# Antibody Fv variants against a DUF4399 domain-containing protein

The target was a DUF4399 domain-containing protein. The modelled binding site centred on a loop and the strand that follows it, and extended onto neighbouring strands and loops.

Target sequence: MKTFMSRAALAGLMLGASMLASAADIPRTKAPEGASVFIVTPVNGDTVAKTFKVKFGVSDISLAPAGDQTPHTGHHHLLVDVDKLPAENMPIPADAQHIHFGKAQTETELTLAPGKHTLQLELGDKNHVPFDPPIVSEKITITVK

Starting Fv: VH: QVQLQESGPGLVKPSETLSLTCTVSGFSLSSYSIHWVRQAPGKGLEWLGVISGTGVIFYNTPFTSRLTISVDTSKNQFSLKLSSVTAADTAVYYCARFNPWYLDHWGQGTLVTVSS VL: EIVLTQSPDFQSVTPKEKVTITCRASQSLDFFLHWYQQKPDQSPKLLIKHISKLESGIPSRFSGSGSGTDFTLTINSLEAEDAATYYCQQSFELPWTFGQGTKLEIK

Here is the predicted structure of the unmutated complex.
């Protein structure tokens, strides 16, 4: 019996992914004047439990979900144990050490192995690309018990 | 070249702790993270958690109270412990390497059966 | 967490047919959508990354498309060896999630 037909009708719907992240020059969003990002807690030098909360803050820029076209907005990327900032002409990576907050979240919980770790924030534009110039926090060092 | 190998006991009793090791070779642990994924018989893939080579850890929400993932870089080993197991934890357990964009290498998996 | 819903769950297929599998996300993923193939009794294998980029060594009969919340895996001339379960997976935000899977069997 051969009554099965392809069910995925592509009638008129555009299904192409025309814009992929690459090493090519991706347009960067200009940083709003005076925009800054900072870690509210923990503070540099803190000793924290294995699982702890991190709170984020911004000034002179608003948060919006990734993909939102509203001018002068961005969203947080938390860099954990990242020595060198991500490339400025590419999307910020999304992994365990580059944590993406694409719903405009302002806090998270982290679990880290005992020892010293660094935390730093960087804002991404609607396409997950660093602003021009980059909007980054100071890097803090914490000790996890 | 790049290899990941899960190992551990095939049988674990209910209420005990499941312990697995993922031994890796062919890459620097400092540049990659290891993800744990499981698959119950006849079911789909379930993401359990991740640990980076520097010890950044994230657990899937249902497992936060029972799951411990760790790394020993001197032995090229990642470990998973799941406490208080039940029959629902019977699955093939995979470790997989993440480059910063996607899971590019998977271990062969190890079946763990939870039974009396 | 982000839910990925695949369609169909199961499909019986004939070699050389065109096969299409869909994945719908509960929110926009941008390009953070990937496809894995799992043949019987094997580990998953990366097939397509970032919606449409074929992984090295994957036959050109496989292709991916889509944007936003709607994504499609296409096999343009099914081979018998393509009998497998296919999973979409998002890397937009932790925790990562997989679709429930689409099993293809040869008639």
């Amino acid at each position: 019996m051969k009554t099965f037909m392809s069910r995925a009708a592509l009638a008129g719907l555009m299904l192409g992914a025309s814009m992929l992240a690459s090493a090519a020059d991706i347009p960067r969003t200009k940083a709003p004047e005076g925009a800054s990002v900072f870690i509210v807690t923990p503070v540099n030098g803190d000793t924290v439990a294995k699982t702890f909360k991190v709170k984020f803050g911004v000034s002179d820029i608003s948060l919006a979900p990734a993909g939102d076209q509203t001018p002068h907005t961005g969203h947080h990327h938390l860099l954990v144990d990242v020595d060198k900032l991500p490339a400025e002409n590419m999307p910020i990576p999304a992994d365990a050490q580059h944590i993406h907050f694409g719903k405009a979240q302002t806090e998270t919980e982290l679990t880290l192995a005992p020892g010293k770790h660094t935390l730093q924030l960087e804002l991404g534009d609607k396409n997950h690309v660093p602003f021009d110039p980059p909007i980054v926090s100071e890097k803090i060092t914490i000790t996890v018990k | 070249q790049v290899q990941l190998q899960e190992s551990g006991p095939g049988l674990v009793k209910p209420s005990e702790t499941l312990s697995l090791t993922c031994t890796v070779s062919g890459f620097s642990l400092s540049s990659y993270s290891i993800h744990w994924v499981r698959q119950a018989p006849g079911k789909g893939l379930e993401w359990l958690g991740v640990i980076s080579g520097t010890g950044v850890i994230f657990y899937n929400t249902p497992f936060t109270s029972r799951l411990t993932i760790s790394v020993d870089t001197s032995k090229n080993q990642f470990s998973l412990k799941l406490s208080s197991v039940t029959a629902a934890d019977t699955a093939v357990y995979y470790c997989a390497r993440f480059n910063p964009w996607y899971l590019d290498h998977w271990g062969q998996g190890t079946l763990v059966t939870v039974s009396s | 967490e982000i839910v990925l819903t695949q369609s169909p769950d199961f499909q019986s297929v004939t070699p050389k047919e065109k096969v299409t599998i869909t994945c719908r996300a509960s929110q926009s993923l941008d390009f953070f959508l990937h496809w894995y193939q799992q043949k019987p009794d094997q580990s998953p294998k990366l097939l397509i990354k970032h919606i449409s980029k074929l992984e090295s060594g994957i036959p050109s009969r496989f292709s991916g498309s889509g944007s936003g919340t709607d994504f499609t895996l296409t096999i343009n001339s099914l081979e018998a060896e393509d009998a497998a379960t296919y999973y979409c997976q998002q890397s937009f935000e932790l925790p990562w999630t997989f679709g429930q899977g689409t099993k293809l069997e040869i008639k």

All structures were computed, and each outcome came from comparing predicted interfaces, not from measurement. Binder residues are marked HC (heavy chain) or LC (light chain), and numbering is sequential along each chain.

In the starting design, HC CDR-H2 formed backbone hydrogen bonds with target T111 and A113, and further hydrogen bonds with target D81 and Q97. HC CDR-H3 lay against target P93 and D95 in the central loop. The LC loops also touched this loop and reached target H100, K103 and H128.

## 1. HC P100H

With HC P100H, predicted binding was greatly improved over the starting design. The proline, in CDR-H3, had only grazed target P93, A94 and D95. Histidine rested against target P93 and D95, hydrogen-bonded to D95, and formed a backbone-to-backbone hydrogen bond with A94. The pose shifted, and HC W101 gained contact with target I92.

Proline has no amide hydrogen to donate and restricts the main chain, so removing it probably let the two backbones pair. This variant became the running best.

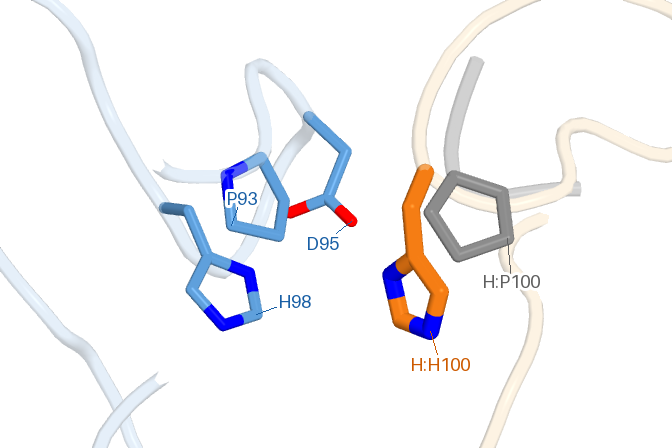
HC P100H near target P93, D95 and H98, with the old side chain in gray, the new one in orange and target residues in blue. These views use one predicted model apiece and draw its polar contacts as dashes; a bond that most other predictions lack is treated as absent in the text.

## 2. LC S91N

LC S91N gave a better predicted binder. In CDR-L3, serine had scarcely reached target A94, whereas asparagine hydrogen-bonded to its backbone. The longer amide side chain presumably spanned a gap that the hydroxyl could not. HC H100 lost its close packing with target D95 but kept the hydrogen bond to it. The replacement was carried forward.

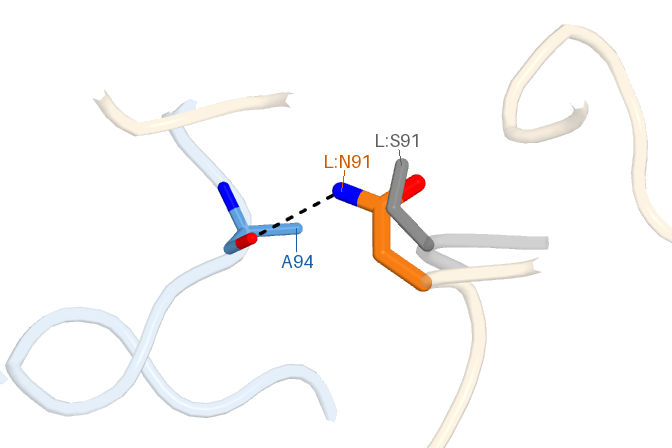
LC S91N beside target A94.

## 3. HC H100F

HC H100F left predicted binding essentially unchanged. Phenylalanine kept the contact with target P93 and the backbone bond with A94, gave up the hydrogen bond to D95, and leaned against target H98. Either the new contact offset the lost one, or the shared backbone bond mattered more than either side chain. The running best kept histidine.

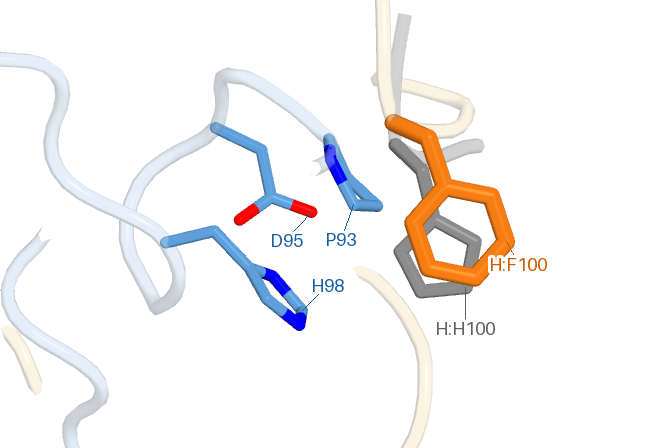
HC H100F with target P93, D95 and H98.

## 4. HC T54S + LC D30M

The variant HC T54S + LC D30M came out behind in the prediction. Serine in CDR-H2 preserved threonine's hydrogen bond and packing with target D81. In CDR-L1, methionine exchanged aspartate's hydrogen bond to target H128 for packing against A66, N127 and H128. HC H100 also regained its packing with target D95.

The lost polar contact was a plausible cause, but neither replacement was tried alone, so threonine's missing methyl group could not be excluded. Both were dropped.

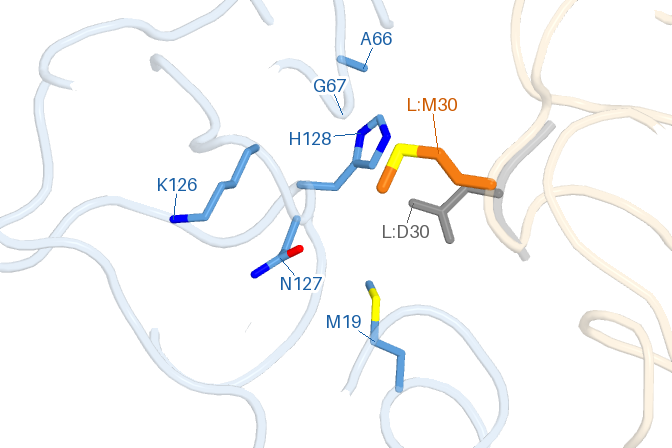
LC D30M among target residues including A66, N127 and H128.

## 5. LC L94F + LC W96H

By the model, LC L94F + LC W96H made the Fv more likely to bind. Both positions lie in CDR-L3. Leucine had only brushed target I99, while phenylalanine settled against target D95 and A96. Tryptophan had contacted target A94, but the smaller histidine found no lasting partner. As the pose shifted, HC V56 met target A96, HC F58 met target I99, and LC E93 lost its packing with target K103 while keeping the salt bridge.

The phenyl ring may have covered the central loop better, and histidine may have made room for the shift, though their contributions were not separated. Both joined the running best.

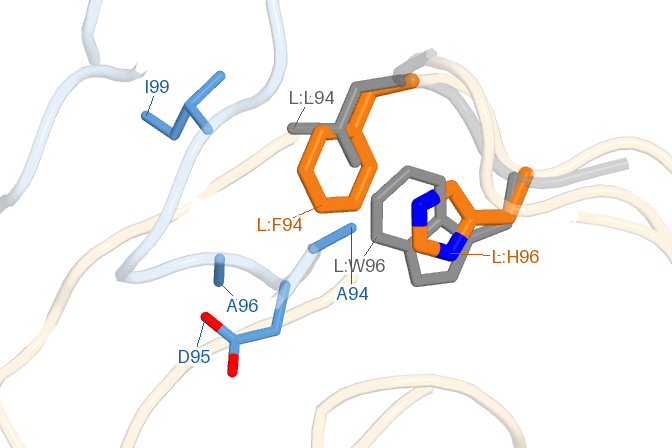
LC L94F + LC W96H with target A94, D95, A96 and I99.

## 6. HC N99D

HC N99D came out about level with the running best in the prediction. Neither asparagine nor aspartate at this CDR-H3 position held a consistent contact with the target, so the added negative charge apparently had little to act on. It was not retained.

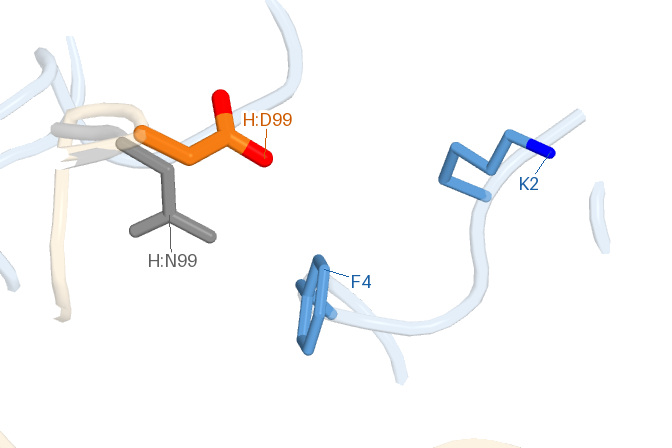
HC N99D with target K2 and F4.

## 7. HC S52Y

Predicted binding was sharply reduced by HC S52Y. The CDR-H2 serine had sat against target Q97 and hydrogen-bonded to it. With tyrosine, the Fv could not be placed reliably, so no new contacts could be read. Tyrosine also has a hydroxyl, but carries it at the far end of a ring that probably did not fit this close approach. Serine stayed.

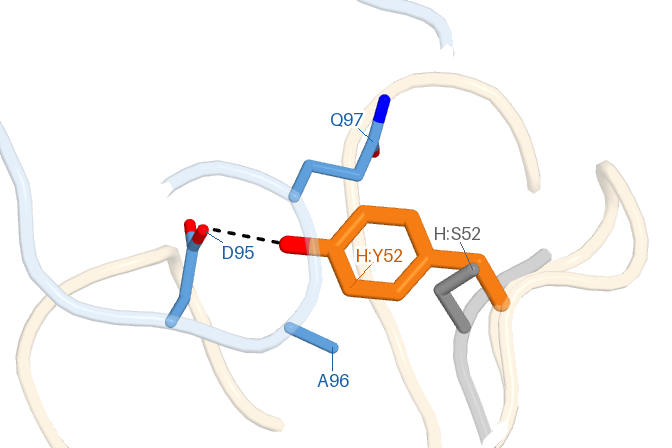
HC S52Y with target D95, A96 and Q97.

## 8. LC F31I

LC F31I was expected neither to enhance nor to reduce affinity appreciably. Phenylalanine in CDR-L1 had touched target P91 and H128, and isoleucine kept only H128. A smaller hydrophobic side chain thus seemed sufficient, with the ring's reach to target P91 adding little. The running best was left as it was.

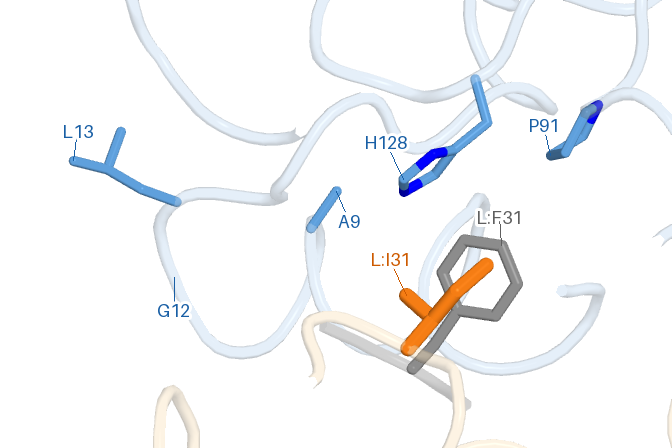
LC F31I among target residues including P91 and H128.

## 9. HC F98T + HC H100G

Together, HC F98T + HC H100G produced a poorer predicted binder. Phenylalanine had lain against target D95, whereas threonine made no stable contact. Glycine kept the backbone bond with target A94 but lost histidine's contacts with P93 and D95, and the pose moved.

Both replacements stripped CDR-H3 side-chain contacts from the central loop, which may explain the decline, although this variant alone could not apportion it. Neither was kept.

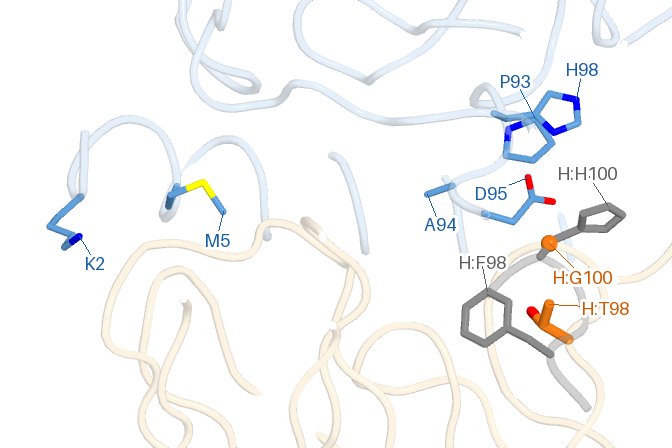
HC F98T + HC H100G among target residues including P93, A94, D95 and H98.

## 10. HC I57P

HC I57P made the Fv far less likely to bind, by the model. Isoleucine in CDR-H2 had paired its backbone with target T111 and laid its side chain against the same residue. The proline variant yielded no trustworthy bound arrangement. Proline's missing amide hydrogen and constrained ring probably disrupted the pairing with this target strand. The replacement was discarded.

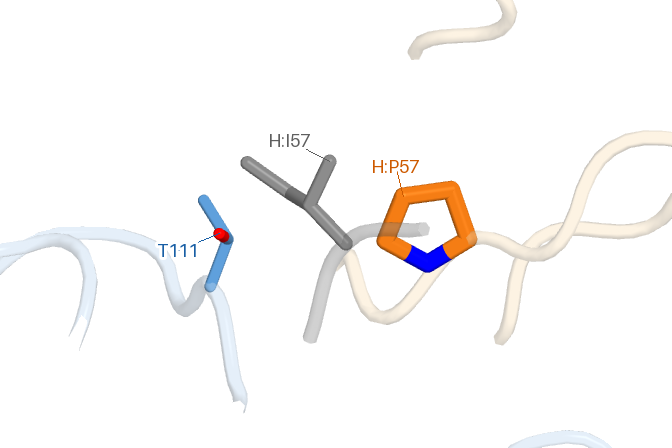
HC I57P beside target T111.

## 11. LC K49V

With LC K49V, predicted binding stayed about the same. Neither lysine nor valine at this framework position engaged the target persistently. The pose shifted, but the lysine's charge and length appeared to matter little to the interface. The replacement was not carried forward.

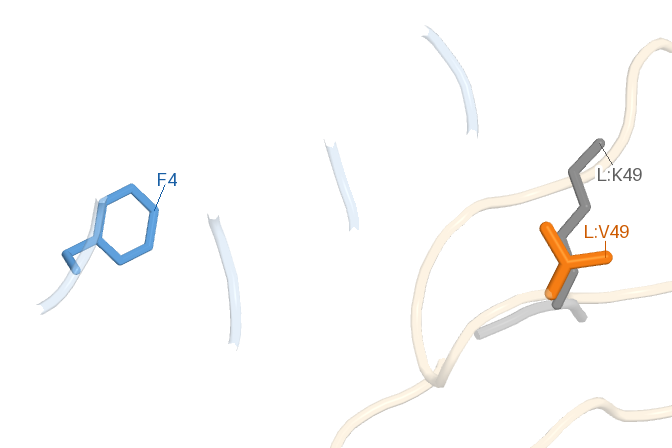
LC K49V with target F4.

## 12. HC N99Y

HC N99Y gave neither a better nor a poorer predicted binder. Like asparagine and aspartate before it, tyrosine formed no lasting target contact, although the pose changed. Even within CDR-H3, an aromatic ring seemed to offer nothing without a surface to rest on. Asparagine remained.

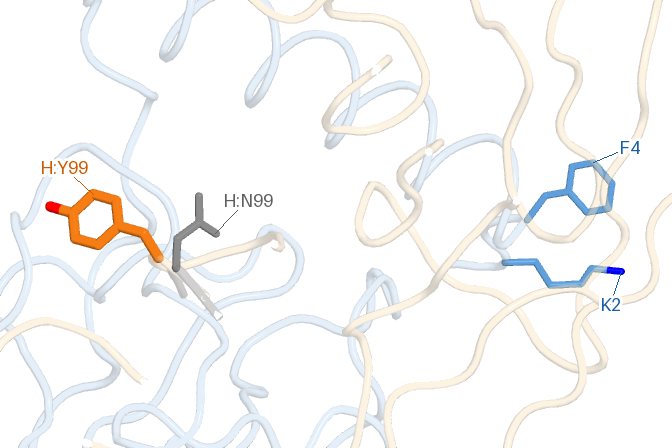
HC N99Y with target K2 and F4.

## 13. HC G55V + HC F58L

The pair HC G55V + HC F58L fell far behind in the prediction. In CDR-H2, valine kept glycine's backbone bond with target A113 and added side-chain contact there. Leucine still touched target A96 but lost phenylalanine's contact with I99, and HC I57 no longer packed against target T111.

A branched valine may have strained a turn suited to glycine, or leucine may have covered the hydrophobic patch less well. The modest contact changes did not fully explain so large a drop, and neither replacement was isolated. Both were rejected.

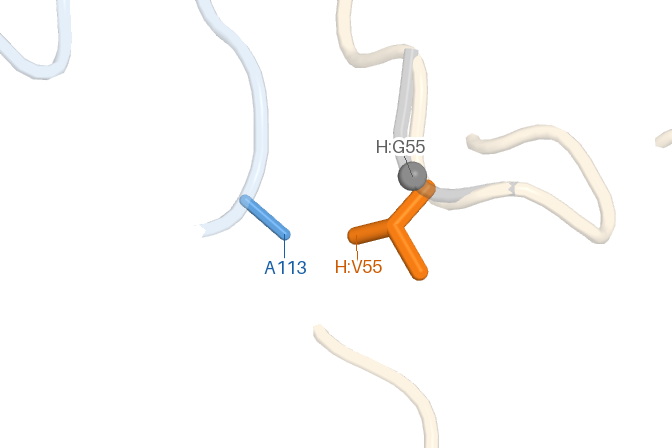
HC G55V beside target A113.

## 14. HC H100G

On its own, HC H100G left predicted binding roughly unchanged. Glycine lost the contact with target P93 and the hydrogen bond to D95, and HC W101 lost contact with target A94. The backbone bond from HC position 100 to target A94 survived.

Histidine, phenylalanine and glycine all made that bond and fared alike, suggesting that the gain in variant 1 came mainly from removing proline. The result also pointed to HC F98T, alone or in combination with glycine, as the source of the loss in variant 9. The running best kept histidine.

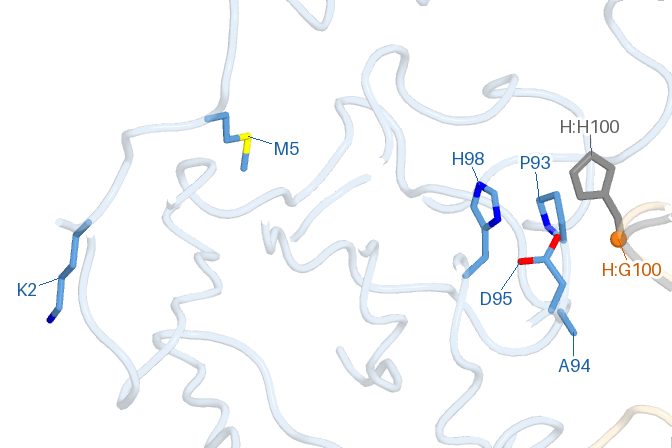
HC H100G among target residues including P93, A94, D95 and H98.

## The overall best and what the predictions favor

The overall best was variant 5, carrying HC P100H + LC S91N + LC L94F + LC W96H. It was a far better predicted binder than the starting design, and its interface was modelled with confidence.

Final Fv: VH: QVQLQESGPGLVKPSETLSLTCTVSGFSLSSYSIHWVRQAPGKGLEWLGVISGTGVIFYNTPFTSRLTISVDTSKNQFSLKLSSVTAADTAVYYCARFNHWYLDHWGQGTLVTVSS VL: EIVLTQSPDFQSVTPKEKVTITCRASQSLDFFLHWYQQKPDQSPKLLIKHISKLESGIPSRFSGSGSGTDFTLTINSLEAEDAATYYCQQNFEFPHTFGQGTKLEIK

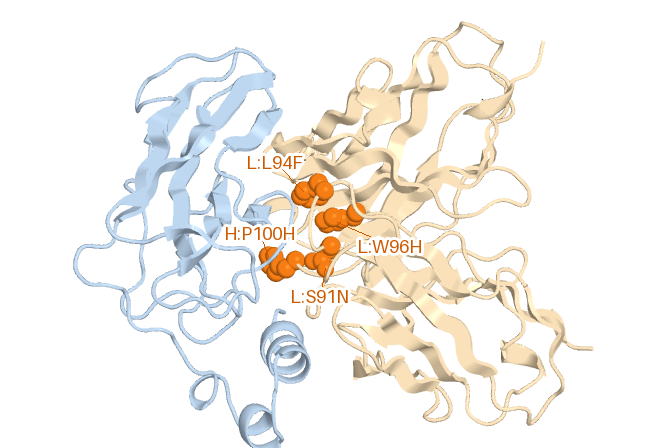
The whole final complex, with the target in pale blue, the binder in pale orange and side chains that differ from the start as orange spheres.

The predictions favor a binder that hydrogen-bonds to this target's exposed backbone. At target A94, that means a non-proline residue at HC 100, where the side chain mattered little, and a polar side chain with asparagine's reach at LC 91. At target T111 and A113, it means preserving the main-chain pairing of HC I57 and HC G55.

Around these bonds, the predictions favor a small polar residue at HC 52, facing target Q97. Aromatic rings at HC 58, HC 98 and LC 94 appear to suit the surface formed by target D95, A96 and I99. That evidence came from paired replacements, as did the support for glycine at HC 55, histidine at LC 96 and a hydrogen-bonding partner for target H128 at LC 30.

HC 99, LC 31 and LC 49 tolerated the replacements tried, without gain. The changes to avoid, by the model, are proline where backbones pair, bulk at HC 52, and combinations that trim the aromatic cover of the central loop and its adjoining strand.